Researcher: The target is a TetR family transcriptional regulator from Pseudomonadota: MELIRYLSDCFFTEQQLLAVSGIDAEELAALQRRSMMPRASYRLRLDVSCDSFFGQHEEHKEMAYYARGYASWIGLLQSLHGDAAAFRVFAERYRARLTQLKAAGLCTDNPKLGAGLDEHLREEWRHFLEGTYGICTKTGLPEEIASKELATLIIRDIIGKPVEQALSTRDRICLTLAVDLLDTASGQFAPHEKERSSRHLLIDEVRKNYQL

The starting binder is a nanobody: QVQLQESGGGLVQAGGSLRLSCAASGGNLNLMISAWFRQAPGKAREFAAGILAIVNYTDYEDSVKGRFTISRDNAKNTMYLQMNSLKPEDTAVYYCAATDNWFLFDFRRPSFYDYWGKGTQVTVSS

Predicted structure:
Amino acid sequence: MELIRYLSDCFFTEQQLLAVSGIDAEELAALQRRSMMPRASYRLRLDVSCDSFFGQHEEHKEMAYYARGYASWIGLLQSLHGDAAAFRVFAERYRARLTQLKAAGLCTDNPKLGAGLDEHLREEWRHFLEGTYGICTKTGLPEEIASKELATLIIRDIIGKPVEQALSTRDRICLTLAVDLLDTASGQFAPHEKERSSRHLLIDEVRKNYQL
Amino acid sequence: QVQLQESGGGLVQAGGSLRLSCAASGGNLNLMISAWFRQAPGKAREFAAGILAIVNYTDYEDSVKGRFTISRDNAKNTMYLQMNSLKPEDTAVYYCAATDNWFLFDFRRPSFYDYWGKGTQVTVSS
């Protein structure tokens, strides 16, 4: 059961999230209905058929799994007033991370993170609320989301150059930094997701193809 | 805007081969995630093959694996689907699709793709 082992190692079950966060299931559901809190990143429906001395037994269980960073997000939400405040904090943390990464020499001219950033943040917020970033980022939090997006754009810019041009020393250094950032910000992905994942395609394959 | 145009469909006997082409304008397929989908009469549109050429990645639906080969030609900005050992169950309208959104690599889901061709009919007679 490789999937269940992965989820147990890297995620909270809903029960664990509630316990760590100090809220109950109705409070969690209310935050989700108000578009302030992500939904679960994984839901399992387990059907167990057992055959033993006592005959056959069947049981069914549903389990929801959340990024462990969502405990921190719930903690933040408890201090906020109004439903719109959650998106505002998400956007502020995302922008702050982009600024921090730019100061460290990691930036892009892609309009998505420039003139188009306001529209892009609304799209990122939608993905965040769907729980998607619990799958593909290490924490599910705005900082890792921003890091992942910036790293992806930098990688695309560099590897999208014509193949007959050798990478300059500068581009090789920038590519290495962007791939390392993506690695740090990214989740591990479930075993059945790995081959198609950004981890495989933009970290593992890029390191292999460019000898990083 | 990215525009996609399929060609190469037609009628072929079982066991035969066809090569589909998808020419792109207004975008660079090398930087795009692209795929072939197919839709048999009365069925949902299903994934056949996908490619992210810049990292040399291809993916195939199990029923076509080993028979179909997806590829691209950067100079012509064209994606290809080489279909060999065709079977009557391969009869469908074949669509090319592409996106420049590297958000999540959900190659197999139609809703992932922003740009679609009009489709080309492939008919495999028994």

Where does it sit?

Modeller: On a mostly helical surface mixing greasy and charged side chains. Numbering is sequential along each chain, with no antibody scheme. The binder's CDR3 loop lays Trp102, Phe103, Leu104 and Phe105 across target residues including Thr132, Tyr133, Arg156 and Leu201, while CDR1 and CDR2 add contacts around target Gly160, Ile159 and Leu201. All structures and binding changes here are computed predictions, unconfirmed by measurement.

Researcher: Call the best design so far the template. How does a variant with L31F in CDR1 and L104Q in CDR3 compare?

Modeller: It scores far below the starting template. Binder Leu31 rests against target Gly160, and Leu104 against target Thr132 and Cys136. Glutamine may be too polar there, or phenylalanine too bulky, but the variant has no reliable pose to inspect.

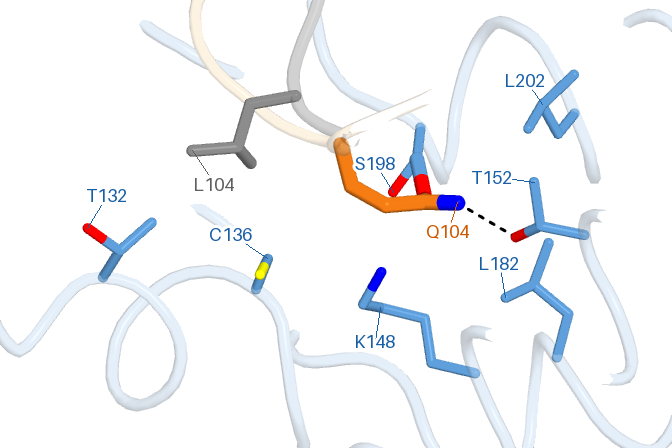
L104Q near target Thr132 and Cys136, with the old side chain gray, the new one orange and target residues blue. Each close-up shows one of several predicted models, with close polar atoms joined by dashes; a bond that most other predictions lack is treated as absent in the text.

Researcher: What about L31N with D59P in CDR2?

Modeller: That pair comes out behind in the prediction. Asparagine puts a polar group where leucine meets target Gly160. Binder Asp59 only grazes target Arg196, though proline could strain the binder's backbone. With the variant's placement uncertain, both explanations are guesses.

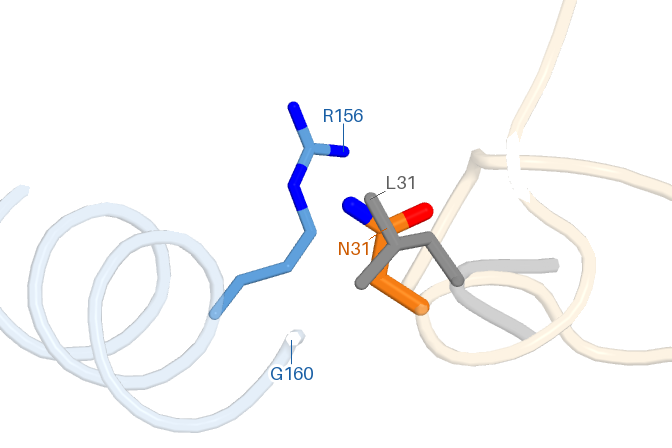
L31N beside target Arg156 and Gly160.

Researcher: And two aromatic swaps, L31Y and L104F?

Modeller: They are expected to reduce affinity. Rings may fit poorly where the leucines meet target Gly160, Thr132 and Cys136, but no dependable structure shows it, and neither swap is isolated.

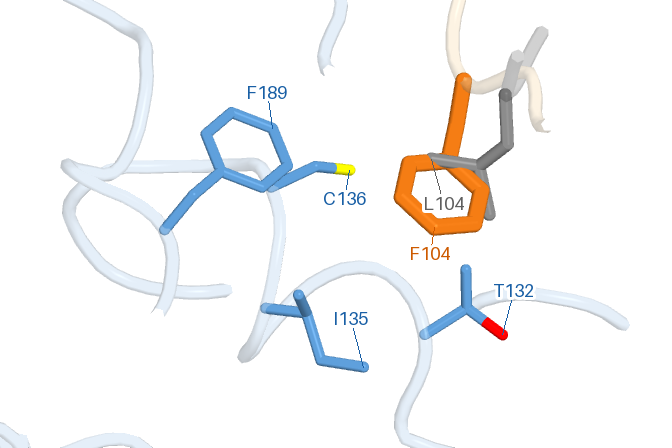
L104F with target Thr132, Ile135, Cys136 and Phe189.

Researcher: How do I54V and Y57R in CDR2 fare with R108L in CDR3?

Modeller: The predicted effect is strongly negative. In the template, Ile54 touches target Ile159, and Tyr57 lies against target Glu195, Arg196 and Leu201. Removing binder Arg108 should ease repulsion from target Arg196, but Arg57 could recreate it while sacrificing the ring. The new contacts cannot be assigned reliably.

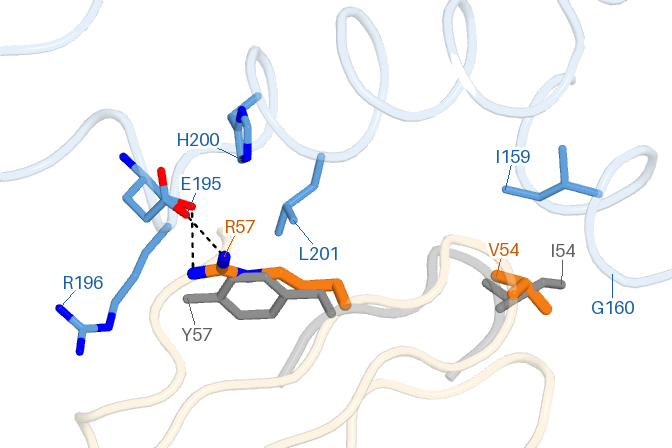
Y57R and I54V near target Ile159, Glu195, Arg196 and Leu201.

Researcher: What happens with W102N and R108S?

Modeller: The variant falls far behind in the prediction. Binder Trp102 spans target Thr152, Arg156 and Leu202, a surface that small, polar asparagine would probably cover poorly. The pose is unresolved, however, and the serine may contribute.

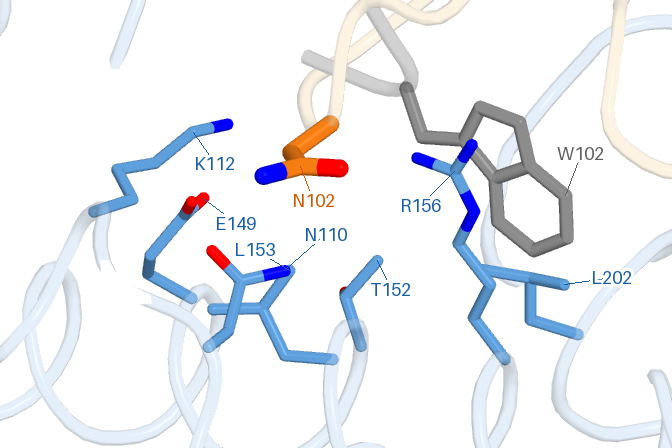
W102N laid onto the earlier design's pose, near target Thr152, Arg156 and Leu202.

Researcher: And Y57K alone?

Modeller: It is expected to reduce affinity sharply, and here a single swap is responsible. No trustworthy pose emerges, but I infer that lysine replaces the ring's packing on target Leu201 poorly and brings positive charge near target Arg196.

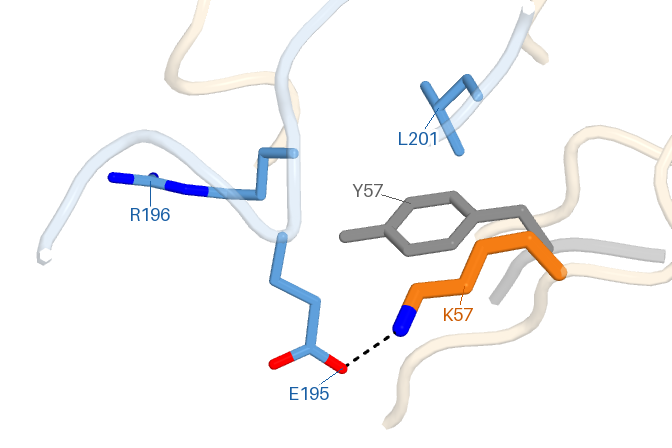
Y57K beside target Glu195, Arg196 and Leu201.

Researcher: What of D100E, W102Y and F103L, all in CDR3?

Modeller: They score about level with the template, which stays. Binder residue 100 loses its backbone hydrogen bond to target Arg156, and Tyr102 keeps target Thr152 and Arg156 but loses Leu202. Leu103 still touches target Tyr133, trading His127, Thr132 and a backbone bond to Lys148 for packing on Lys148 and Glu149. New contacts may compensate: binder Asn30 bonds to the target's Gly160 backbone, and binder Leu52 meets target Leu201.

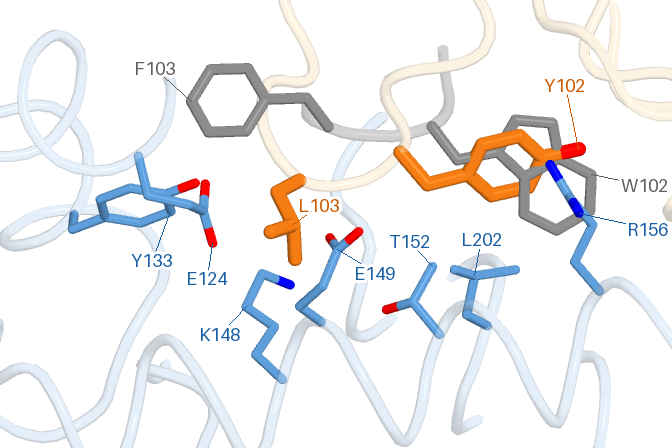
F103L and W102Y among target Tyr133, Lys148, Glu149, Thr152 and Arg156.

Researcher: Suppose Y57K comes with F105L.

Modeller: That scores far below the template. Binder Phe105 normally covers target Ser197, Ser198, Leu201 and Leu202, and where leucine would settle is unclear. Since Y57K alone is already so costly, this says little about position 105.

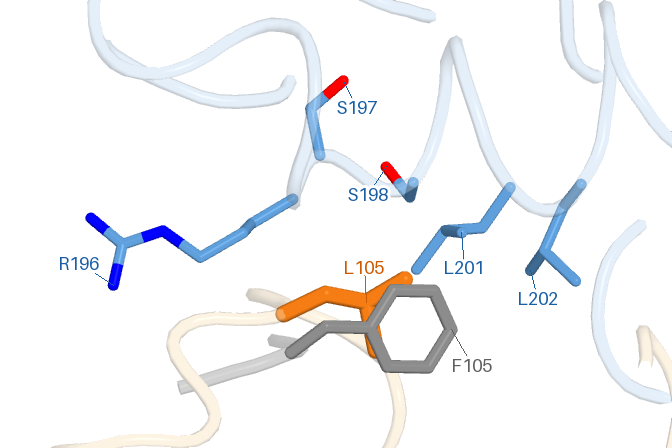
F105L with target Ser197, Ser198, Leu201 and Leu202.

Researcher: And W102L by itself?

Modeller: Predicted affinity is essentially unchanged, so the swap is not kept. Of tryptophan's target partners, leucine retains only Arg156. Binder Ile54 gains packing on that arginine, and Phe103 on target Lys148. Meanwhile binder Asp100, Phe103 and Phe105 lose contacts with target Arg156, His127 and Leu202, respectively. Gains and losses may cancel.

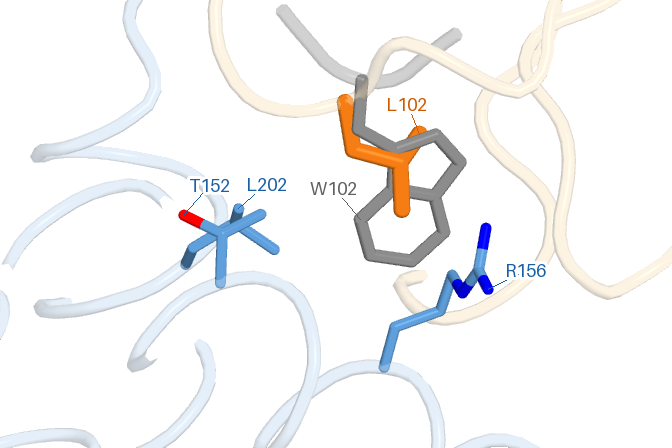
W102L beside target Thr152, Arg156 and Leu202.

Researcher: What do the CDR3 swaps F103Q and F107I do?

Modeller: They are expected to enhance affinity, and this variant becomes the template. Binder Phe103 lay against target His127, Thr132 and Tyr133. Glutamine instead hydrogen-bonds to target Glu124, Tyr133 and Glu149 and to the backbone of Ile145 and Glu149, keeping its own backbone bond to target Lys148. An amide both donates and accepts hydrogen bonds, which seems to suit this polar pocket.

Binder Ile107 gives up phenylalanine's contact with target Leu201 and only brushes target Arg196. That arginine gains a salt bridge from binder Asp106 and packing from Arg108, while binder Val55 and Phe105 lose target Leu201 and Leu202, respectively. The credit belongs to the pair.

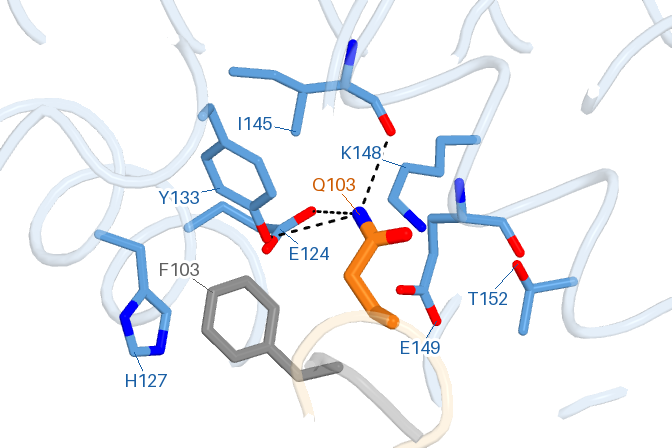
F103Q among target Glu124, Tyr133, Ile145, Lys148 and Glu149.

Researcher: On that template, how about Y57D and D106S?

Modeller: They come out far behind in the prediction. Binder Asp57 still touches target Leu201 but sits near the like charge of target Glu205. Ser106 loses the salt bridge to target Arg196. Either could hurt, despite a new bond from binder Asn30 to the target's Gly160 backbone.

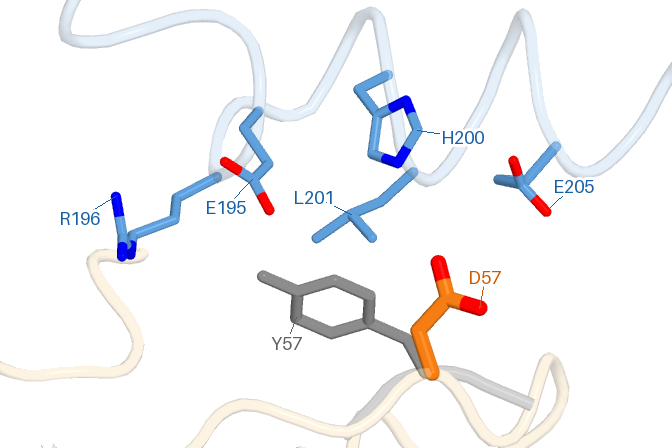
Y57D near target Arg196, Leu201 and Glu205.

Researcher: And V55Y and Y57A in CDR2, plus W102H?

Modeller: The predicted effect is again strongly negative. In the template, Val55 bonds through its backbone to target Asn209, Tyr57 covers target Leu201, and Trp102 reaches target Thr152, Arg156, Ile159 and Leu202. Losing the ring at 57 fits the earlier pattern, but three swaps and an uncertain pose leave the cause open.

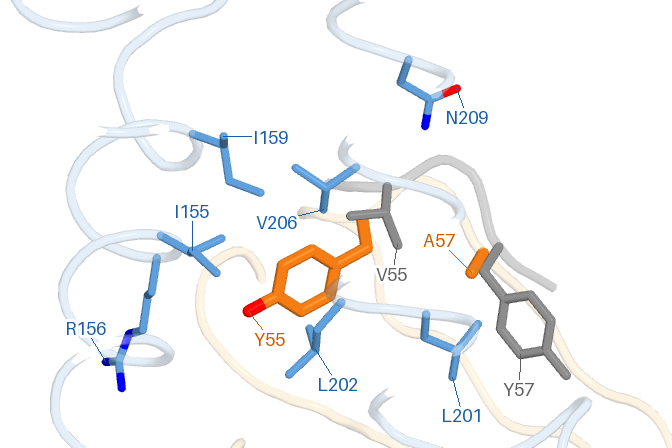
V55Y and Y57A near target Ile159, Leu201 and Asn209.

Researcher: What does Q103L do alone?

Modeller: It scores far below the template. Leucine keeps the packing on target Tyr133, Lys148 and Glu149, but all of glutamine's hydrogen bonds disappear. This isolates position 103 and suggests that filling the pocket matters less than pairing with its polar groups.

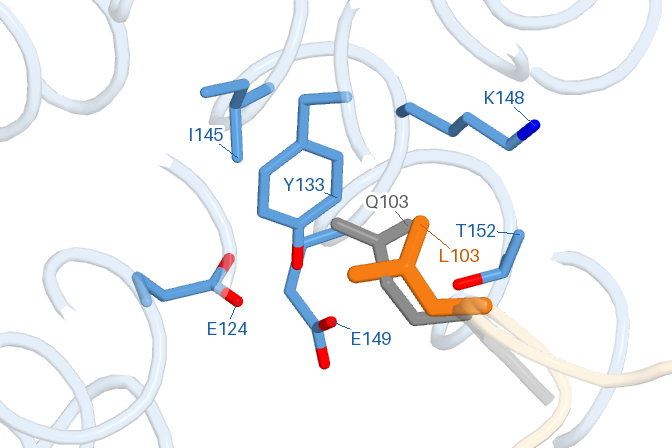
Q103L with target Glu124, Tyr133, Lys148 and Glu149.

Researcher: What about N30Y in CDR1 with Q103F?

Modeller: That is expected to reduce affinity greatly. Phenylalanine lies against target Tyr133 and Lys148 without hydrogen bonding. Binder residue 30 merely trades a glancing contact with target Gly160 for one with Val163, so losing glutamine is the likelier cause.

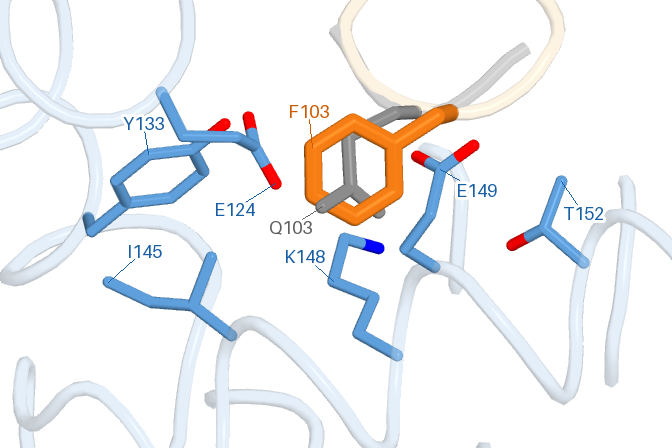
Q103F beside target Tyr133, Lys148 and Glu149.

Researcher: How does W102L fare on the current template?

Modeller: It comes out ahead in the prediction and is carried forward. Leucine keeps target Arg156 while giving up Thr152, Ile159 and Leu202, and binder Ile54 again gains packing on that arginine. These contacts do not readily explain the gain. The same swap was neutral earlier, so its value depends on the surrounding sequence.

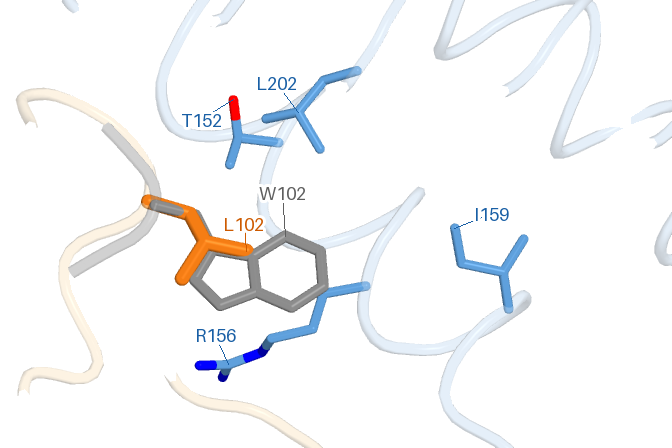
W102L with target Thr152, Arg156, Ile159 and Leu202.

Researcher: And N30T with Q103Y?

Modeller: The variant scores far below the new template. Binder Thr30 loses asparagine's bond to the target's Gly160 backbone. Tyr103 packs more widely, reaching target His120, Glu124 and Thr152, and bonds to Glu149. Yet it lacks glutamine's bonds to target Glu124 and the Ile145 and Glu149 backbone. Broader packing apparently cannot offset the bonds lost at the two positions.

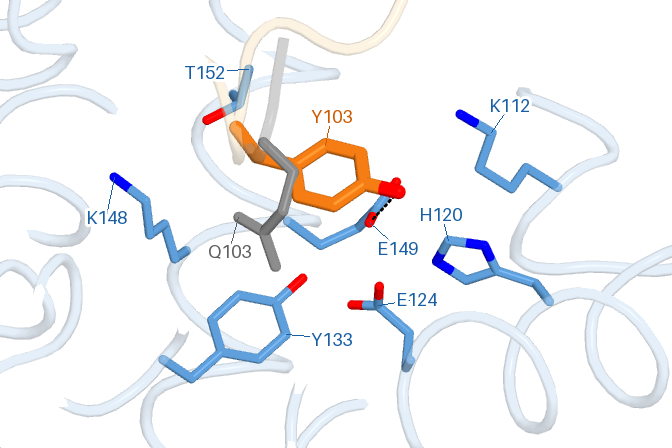
Q103Y among target His120, Glu124, Tyr133, Glu149 and Thr152.

Researcher: What about L104V, D106N and R108P?

Modeller: The predicted effect is positive, and all three swaps join the template. Binder Val104 keeps leucine's current contacts with target His127 and Thr132 and adds Tyr133. Pro108 still rests on target Arg196, without arginine's like charge. Asn106 loses its salt bridge to that residue, but binder Asp59 forms one instead, and the backbone of binder Asp100 bonds to target Lys112. Better fit and less repulsion are plausible, though no swap is isolated.

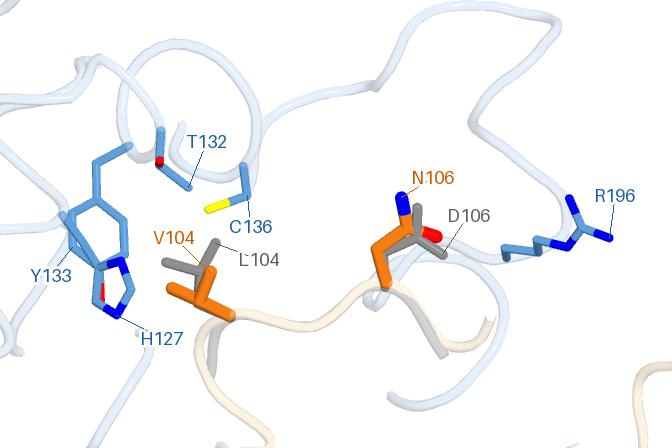
L104V and D106N near target His127, Thr132, Tyr133 and Arg196.

Researcher: Which design is best overall?

Modeller: That one, which scores far above the start and has a confidently predicted interface. It carries W102L, F103Q, L104V, D106N, F107I and R108P: QVQLQESGGGLVQAGGSLRLSCAASGGNLNLMISAWFRQAPGKAREFAAGILAIVNYTDYEDSVKGRFTISRDNAKNTMYLQMNSLKPEDTAVYYCAATDNLQVFNIPRPSFYDYWGKGTQVTVSS

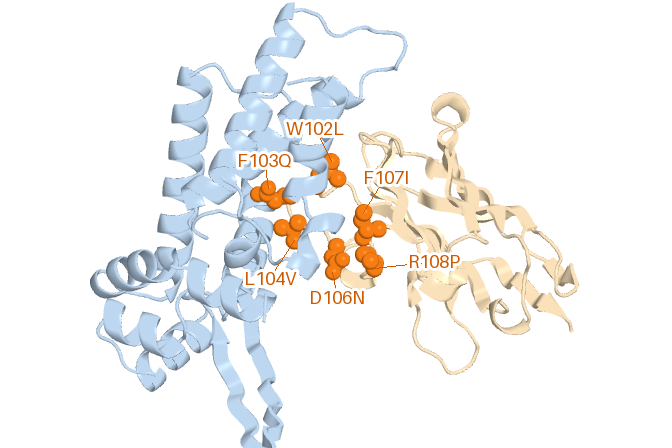
The whole final complex, target pale blue and binder pale orange, with side chains that differ from the start as orange spheres.

Researcher: What does this target want from a binder?

Modeller: The predictions most clearly favor glutamine at binder position 103, hydrogen-bonding into the pocket around target Glu124, Tyr133, Ile145 and Glu149, and tyrosine at 57 against target Leu201. They also favor a CDR3 with modest hydrophobic side chains: Leu102 on target Thr152 and Arg156, and Val104 on target His127, Thr132 and Tyr133. Binder Leu31, Ile54 and Phe105 supply further packing, though none is tested alone.

Around target Arg196, the favored design offers acidic Asp59 and uncharged Pro108, while its Asp100 forms a salt bridge with target Lys112. The predictions argue against replacing Gln103 with leucine or an aromatic ring, and against lysine at 57. Arginine, aspartate or alanine at 57, glutamine or phenylalanine at 104, and replacements for Leu31 also look unfavorable, but that evidence comes only from combined swaps.